The binder covered a largely hydrophobic helical surface of an SRPBCC family protein from Paenibacillus, bordered by basic side chains and a neighbouring loop and strand. The starting design was a 65-residue minibinder with three helices. All structures and effects on binding described here were computed predictions, not measurements.

Target sequence: MNISISIDIAAPKEMVFESYIRDSYVMEWSEFVVEYKFKEEEDRECIKRGVTYTRAEEYLGRFVDIQSEIMEYEPNRRVTVKGACEDWEVWTNFQLEQHEPGVMRVTLTHTREVVALWDRISSLVTRWVLRKQLKQELTRLKAFVERRYQNSLKPPEVPEPVEQAESGED

Starting binder sequence: DDISDDLKEALSLAKENLSKLSDKQKKEILRKAFITMKVAAEAGDVKNAKDAEKFIAKLEKVFSQ

Computed backbone of the complex, before any changes:
């Protein structure tokens, strides 16, 4: 089974990539991710090929611990994660390309080998859900990153008091 | 008839190979179909929620032979 989804994000590549790779950011935009548990806490700040972690997700009231390993890592360009639990193994590729000036294209590819008959039936039932969920998650990433980017372009807020003299005109 | 192509194929495979599916496997396929319906409903995707509902009804009929 192979699912590939693309979305365009109007933000710098570093900001897009950081928002995808940092667990603290992922937990802000993802609907399903609950936490990352790193074997070595230092790895949280130094992601590279070979880093492993457990990614806890909550889905429809059920928790799933996904044993994850970084298989490929190119800063600001791509990362590939092998995720596994009891019944399955999935390779997730995140690829970042400049689509046009100021717009990055994210392509997320989910790959799972499907061999047995019942796995084919199950895969067809869940592929449709997974595609929808991946697109929803990418849409949340887009909104998060674009909001962060636009806020970074604003001048620092200068608090202005709202006084009764201003409201006395009503 | 108007469910998605993936669900049509899943239904066809289940019908053609019913004798090769254990009771545990049938229950697991149904569970995943209910998850699909719930996810679509929570996302406000009315068409996909209805497709999953229709699929579940057809699949339960096939499994209840």
């Amino acid at each position: 089974m192979n699912i590939s989804i693309s979305i365009d994000i109007a933000a710098p590549k570093e900001m897009v990539f950081e928002s995808y790779i940092r667990d603290s950011y992922v937990m802000e935009w993802s609907e399903f991710v609950v936490e990352y548990k790193f074997k070595e806490e230092e790895d949280r700040e130094c992601i590279k090929r070979g880093v492993t972690y457990t990614r806890a997700e909550e889905y429809l009231g059920r928790f799933v611990d996904i044993q994850s390993e970084i298989m490929e890592y190119e800063p600001n360009r791509r990362v590939t994660v092998k995720g596994a639990c009891e019944d399955w193994e999935v390779w997730t590729n995140f690829q970042l390309e400049q689509h046009e000036p100021g717009v990055m294209r994210v392509t997320l590819t989910h790959t799972r080998e499907v061999v047995a008959l019942w796995d084919r039936i199950s895969s067809l039932v869940t592929r449709w859900v997974l595609r929808k969920q991946l697109k929803q998650e990418l849409t949340r990433l887009k909104a998060f990153v674009e909001r962060r980017y636009q806020n970074s372009l604003k001048p620092p807020e200068v608090p202005e008091p709202v006084e009764q003299a201003e409201s006395g005109e009503d | 008839d108007d469910i998605s192509d993936d669900l049509k194929e899943a239904l066809s495979l289940a019908k053609e190979n019913l004798s090769k599916l254990s009771d545990k496997q049938k229950k697991e396929i149904l569970r995943k179909a209910f998850i699909t319906m719930k996810v679509a409903a929570e996302a406000g995707d009315v068409k996909n929620a209805k497709d999953a509902e229709k699929f579940i009804a057809k699949l339960e009929k096939v499994f209840s032979q």

Each mutant was made from, and compared with, the best design so far, called the incumbent.

Taken together, alanine 10 to phenylalanine and glutamate 42 to isoleucine appeared to disfavor predicted binding strongly. Ala10, in the first helix, had rested against target Leu124, while Glu42, in the second, only grazed target Leu60. The mutant could not be placed reliably, perhaps because the ring lacked room.

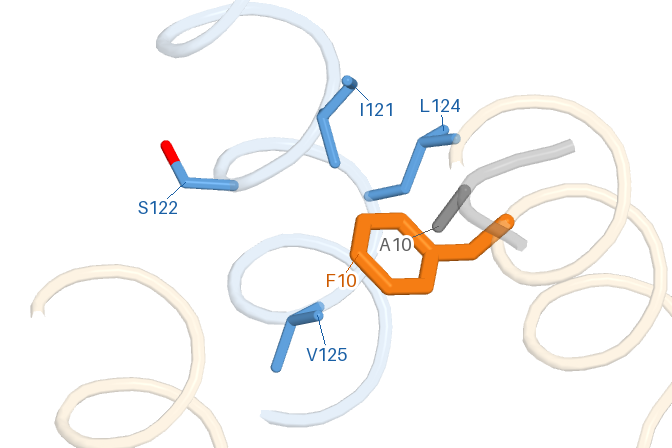
Alanine 10 to phenylalanine near target Leu124 and Val125, with the old side chain gray, the new one orange and target residues blue. In every panel, a dashed line is a polar contact in that particular model; some don't hold up in repeat predictions, and the text doesn't count them.

Changing leucine 13 to phenylalanine and alanine 33 to lysine was likely, by prediction, very detrimental to binding. Leu13 had lain against target Arg120 and Ile121, and Ala33 just reached target Val125. No dependable binding arrangement emerged, and either larger side chain could have crowded the interface.

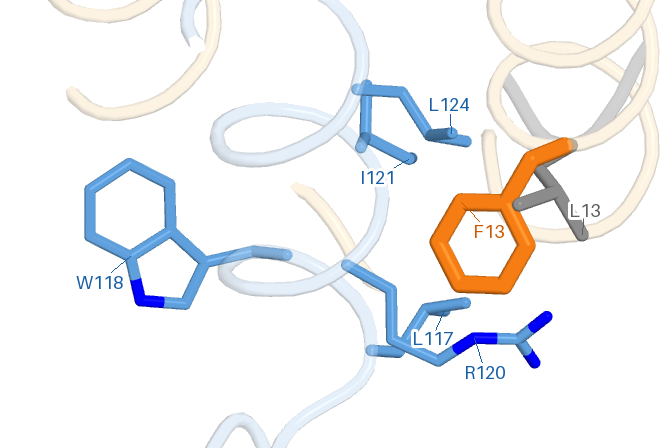
Leucine 13 to phenylalanine, overlaid on the earlier pose, near target Arg120 and Ile121.

The predicted affinity for alanine 43 to valine was essentially unaltered. Both residues, late in the second helix, only brushed target Gln136, so the extra methyl groups apparently found little to bury. The incumbent was retained.

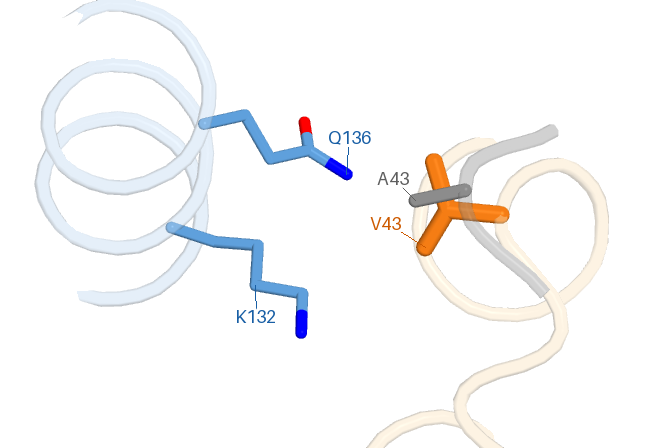
Alanine 43 to valine near target Lys132 and Gln136.

For arginine 31 to methionine with asparagine 48 to glutamine, the computed call was much worse. Arg31 had leaned on target Arg62 despite their like charges, and Asn48, in the third helix, had hydrogen-bonded to target Trp128. The modelled complex became uncertain, and the two mutations' effects could not be separated.

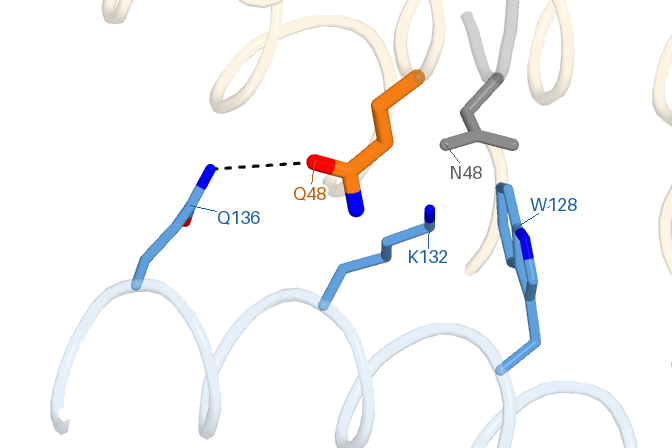
Asparagine 48 to glutamine near target Trp128, Lys132 and Gln136.

Alanine 10 to glutamate was predicted to be sharply affinity-reducing. The methyl group against target Leu124 gave way to a longer, charged side chain, and no trustworthy complex resulted. With the earlier phenylalanine mutant, this suggested a tight site suited to a small residue.

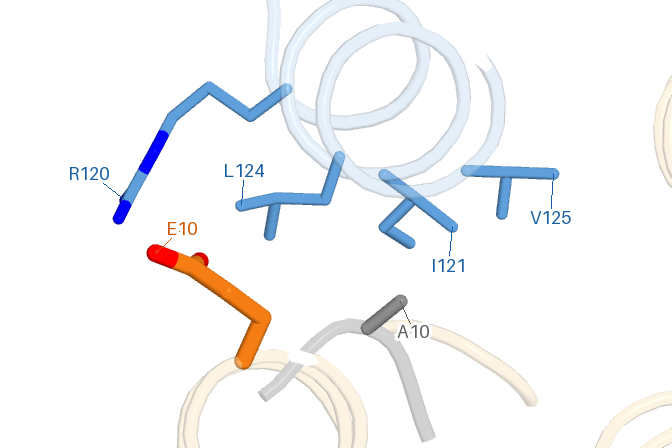
Alanine 10 to glutamate, overlaid on the earlier pose, near target Ile121, Leu124 and Val125.

Taken together, glutamate 9 to valine and glutamine 25 to isoleucine appeared binding-neutral in the prediction. Val9 kept the contact with target Leu124 but gave up the salt bridge to target Arg120, and Ile25 met target Trp118 as glutamine had. The salt bridge was either dispensable or compensated for, and neither mutation was kept.

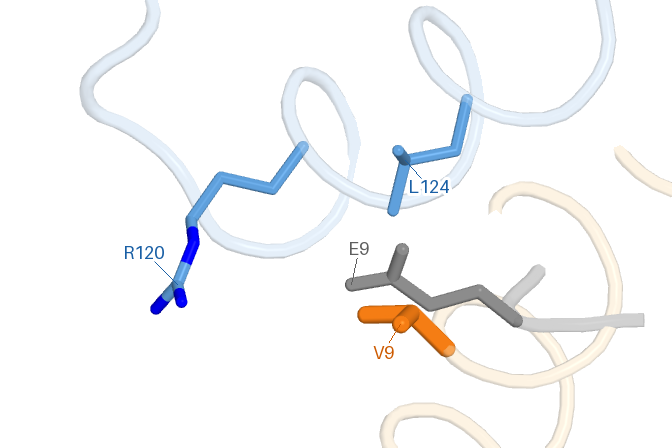
Glutamate 9 to valine near target Arg120 and Leu124.

Relative to the incumbent, leucine 21 to lysine with isoleucine 35 to valine was expected to be highly detrimental to binding. Leu21, in the loop between the first two helices, had covered target Trp118 and Ile121, and Ile35 had met target Leu60. The mutant's position was unresolved, plausibly because both mutations reduced hydrophobic cover.

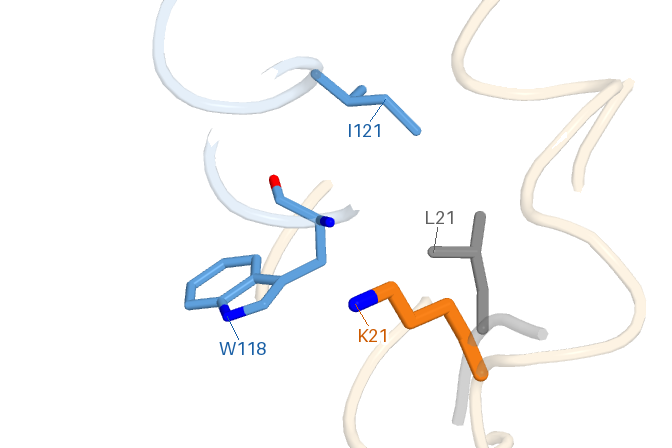
Leucine 21 to lysine, overlaid on the earlier pose, near target Trp118 and Ile121.

The predicted affinity for leucine 21 to glutamate with phenylalanine 55 to valine was severely compromised, and no reliable complex was obtained. A charge replaced the leucine facing target Trp118 and Ile121, and the third helix lost the ring that had reached target Val125. Either could have accounted for the decline.

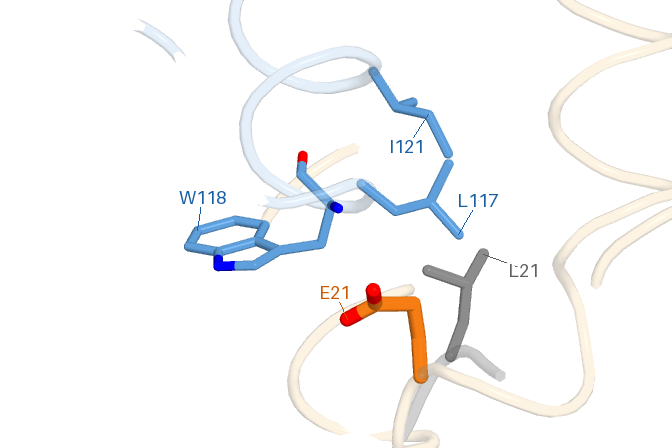
Leucine 21 to glutamate, overlaid on the earlier pose, near target Leu117, Trp118 and Ile121.

For alanine 33 to isoleucine, the computed call was worse. Alanine had made only glancing contact with target Val125, and the mutant's placement was doubtful. As with lysine here, there may have been too little space for a larger side chain.

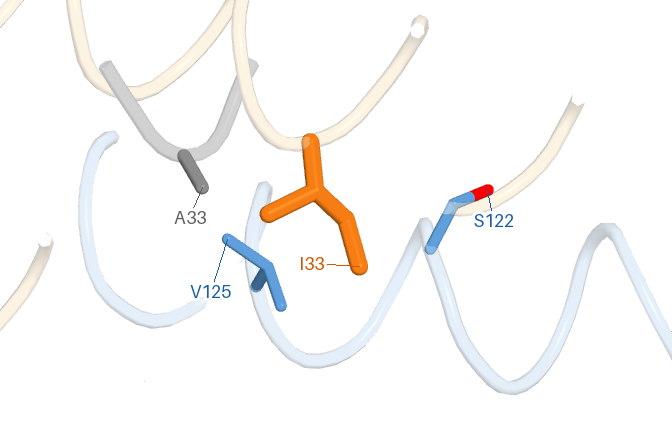
Alanine 33 to isoleucine near target Ser122 and Val125.

Leucine 21 to valine with lysine 32 to glutamate was predicted to be strongly affinity-reducing. Lys32, in the second helix, had hydrogen-bonded to target Ser122 and touched target Thr126. With its charge reversed and the hydrophobic loop residue shortened, the binder had no well-defined position, though neither mutation could be singled out.

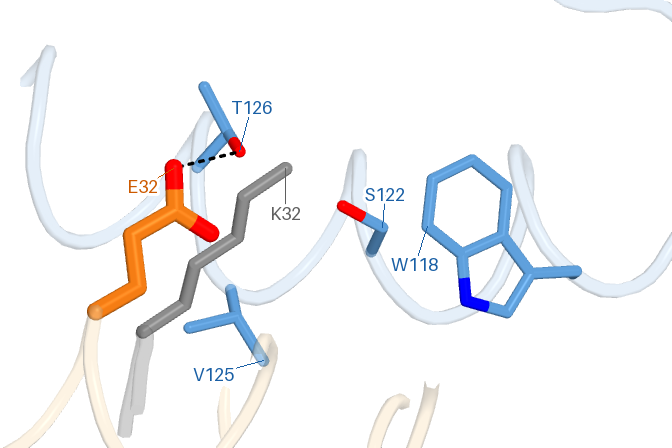
Lysine 32 to glutamate near target Ser122 and Thr126.

Taken on its own, isoleucine 29 to methionine appeared to disfavor predicted binding markedly. Ile29, in the second helix, had sat against target Ile121, and the mutant yielded no credible complex. Since methionine is also hydrophobic, the branched shape probably mattered.

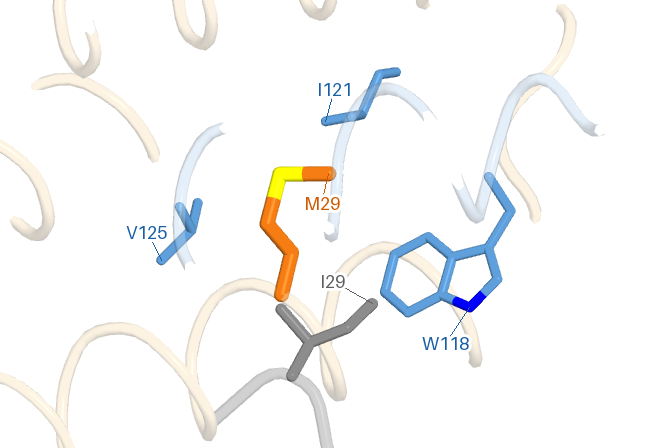
Isoleucine 29 to methionine near target Trp118, Ile121 and Val125.

Alanine 49 to proline was likely, by prediction, very detrimental to binding. Ala49 had no persistent contact with the target, so contacts did not explain why the complex became uncertain. Proline, lacking a backbone amide hydrogen, may have disrupted the third helix.

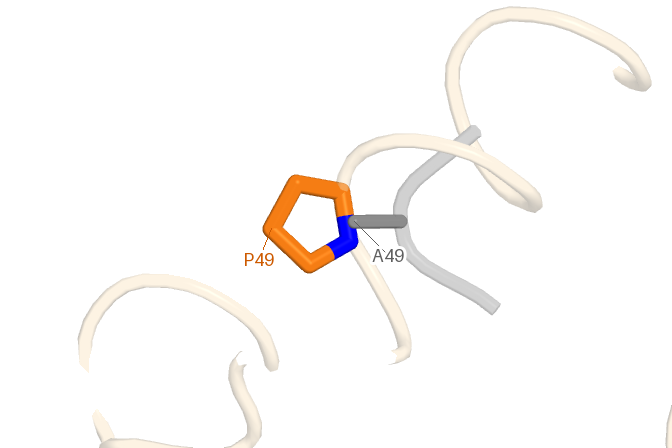
Alanine 49 to proline, with no target residue close enough to be drawn.

The predicted affinity for threonine 36 to valine was greatly improved. Thr36, in the second helix, had hydrogen-bonded to the backbone of target Val125 and touched target Trp128, whereas valine nestled against target Val125 and Val129. Binder Ile3 and Val39 gained contact with Trp128, while Asn48 ceased to lie against it. Exchanging a hydroxyl for a methyl of similar size apparently suited this nonpolar patch better than the hydrogen bond had. This mutant became the incumbent.

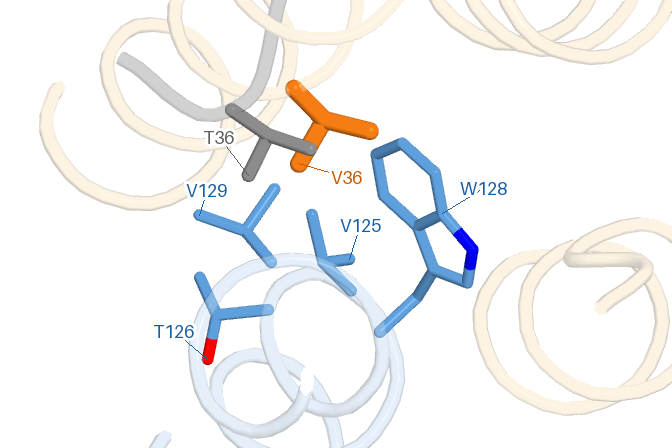
Threonine 36 to valine near target Val125, Trp128 and Val129.

For lysine 32 to leucine with alanine 43 to aspartate, the computed call was better. Leu32 gave up the hydrogen bond to target Ser122, still touched target Thr126 and reached target Leu60. Asp43 formed a salt bridge with target Lys132, which alanine had only skimmed in the incumbent. Added hydrophobic contact and charge pairing were both plausible contributors. Both mutations were carried forward with Val36.

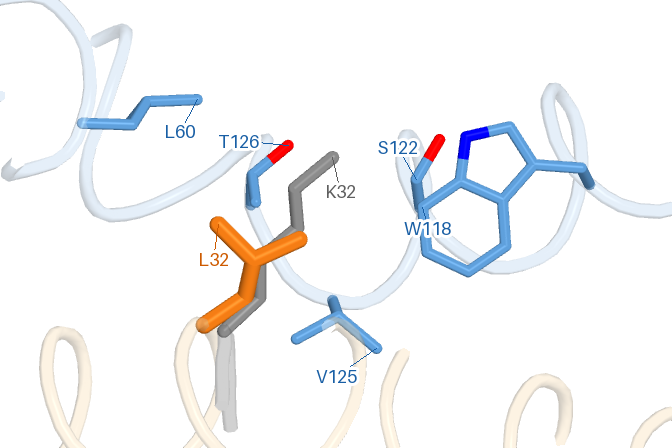
Lysine 32 to leucine near target Leu60, Ser122 and Thr126.

Leucine 21 to valine with arginine 31 to lysine was predicted to be heavily affinity-reducing. In the incumbent, Leu21 touched target Ile121, while Arg31 lay against target Arg62 and hydrogen-bonded to the backbone of target Leu60. Neither replacement held a lasting contact, and the salt bridge from binder Glu28 to Arg62 also disappeared. Both side chains may have been too short.

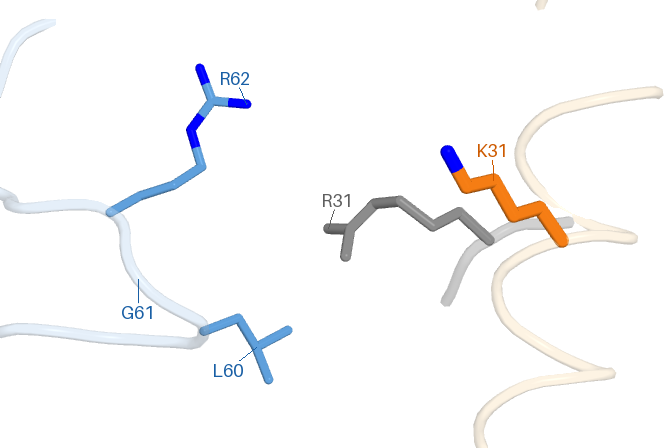
Arginine 31 to lysine near target Leu60, Gly61 and Arg62.

Taken together, leucine 13 to histidine and glutamate 28 to serine appeared to disfavor predicted binding strongly. His13 still met target Arg120 and Ile121, though with a more polar side chain. Ser28 still touched target Trp118 but could not pair with target Arg62, and binder Arg31 and Leu32 lost their interactions with target Leu60. A looser hold on that loop may have contributed.

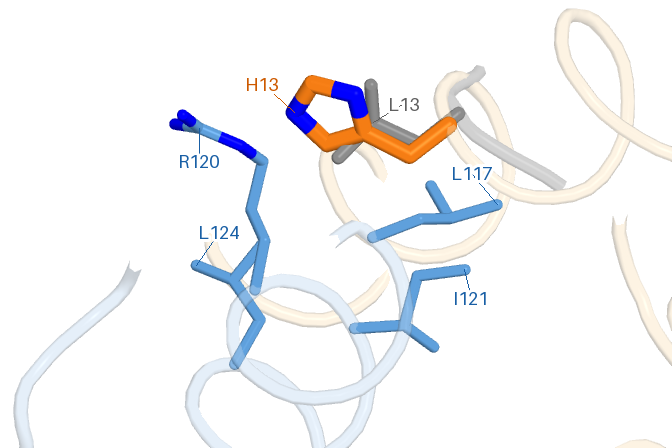
Leucine 13 to histidine near target Arg120 and Ile121.

Relative to the incumbent, arginine 31 to phenylalanine with valine 36 to proline was expected to be very detrimental to binding. Phe31 lay against target Tyr59, Leu60 and Arg62 without arginine's hydrogen bond. Pro36 left target Val125, kept target Trp128 and Val129, and reached target Lys132 and Gln136. The binder shifted, losing contacts with target Leu117, Trp118 and Ile121, possibly because proline distorted the second helix.

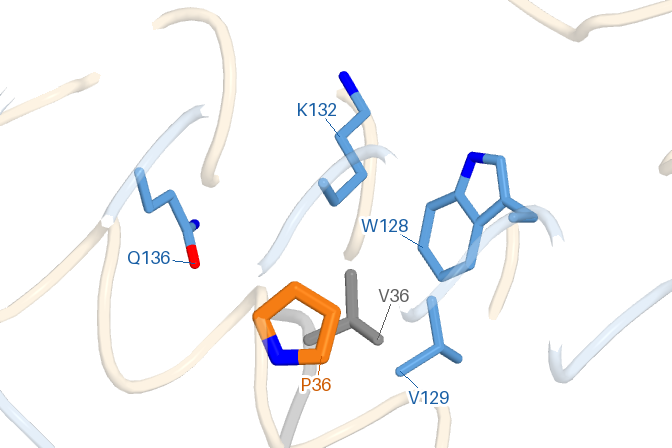
Valine 36 to proline, with the old binder overlaid on the new pose, near target Trp128, Val129, Lys132 and Gln136.

The predicted affinity for aspartate 6 to leucine was about unaltered. Asp6, in the first helix, had touched target Leu124 and formed a salt bridge with target Arg127, whereas leucine simply lay along that arginine. Nonpolar contact may have offset the lost charge pair, and the incumbent stayed.

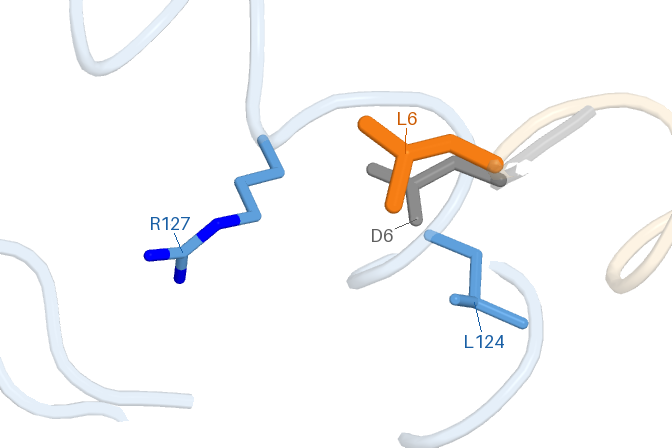
Aspartate 6 to leucine near target Leu124 and Arg127.

The best design overall carried threonine 36 to valine, lysine 32 to leucine and alanine 43 to aspartate. Its interface was modelled with confidence, and its predicted binding was far better than that of the starting design.

Final binder sequence: DDISDDLKEALSLAKENLSKLSDKQKKEILRLAFIVMKVAAEDGDVKNAKDAEKFIAKLEKVFSQ

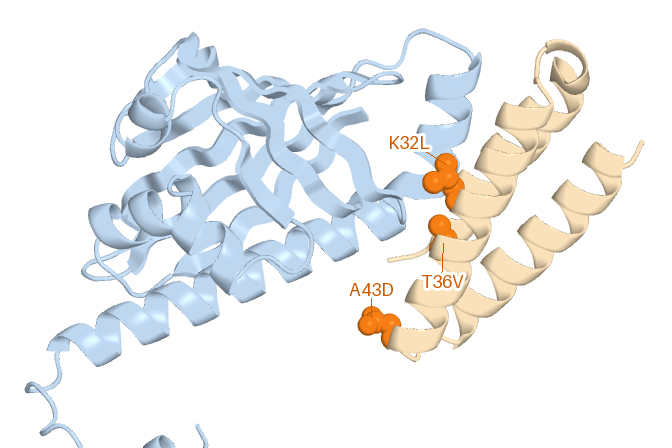
The final complex, with the target pale blue, the binder pale orange and side chains that differ from the start as orange spheres.

Overall, the predictions favored closely fitted hydrophobic side chains along the target helix. The clearest preferences were for valine at binder position 36, against target Val125, Trp128 and Val129, for isoleucine at 29, against target Trp118 and Ile121, and for alanine at 10 and 33. Paired mutations gave less direct support for keeping binder Leu13, Leu21, Ile35 and Phe55, and for leucine at 32.

Around this core, the predictions favored aspartate at binder position 43 facing target Lys132, glutamate at 28 facing target Arg62, and arginine at 31 bonded to the target loop, although none was tested alone. The salt bridges from binder positions 6 and 9 appeared replaceable. The predictions weighed against bulk at the small alanine sites, charged or shortened replacements for the hydrophobic residues, and proline within the helices.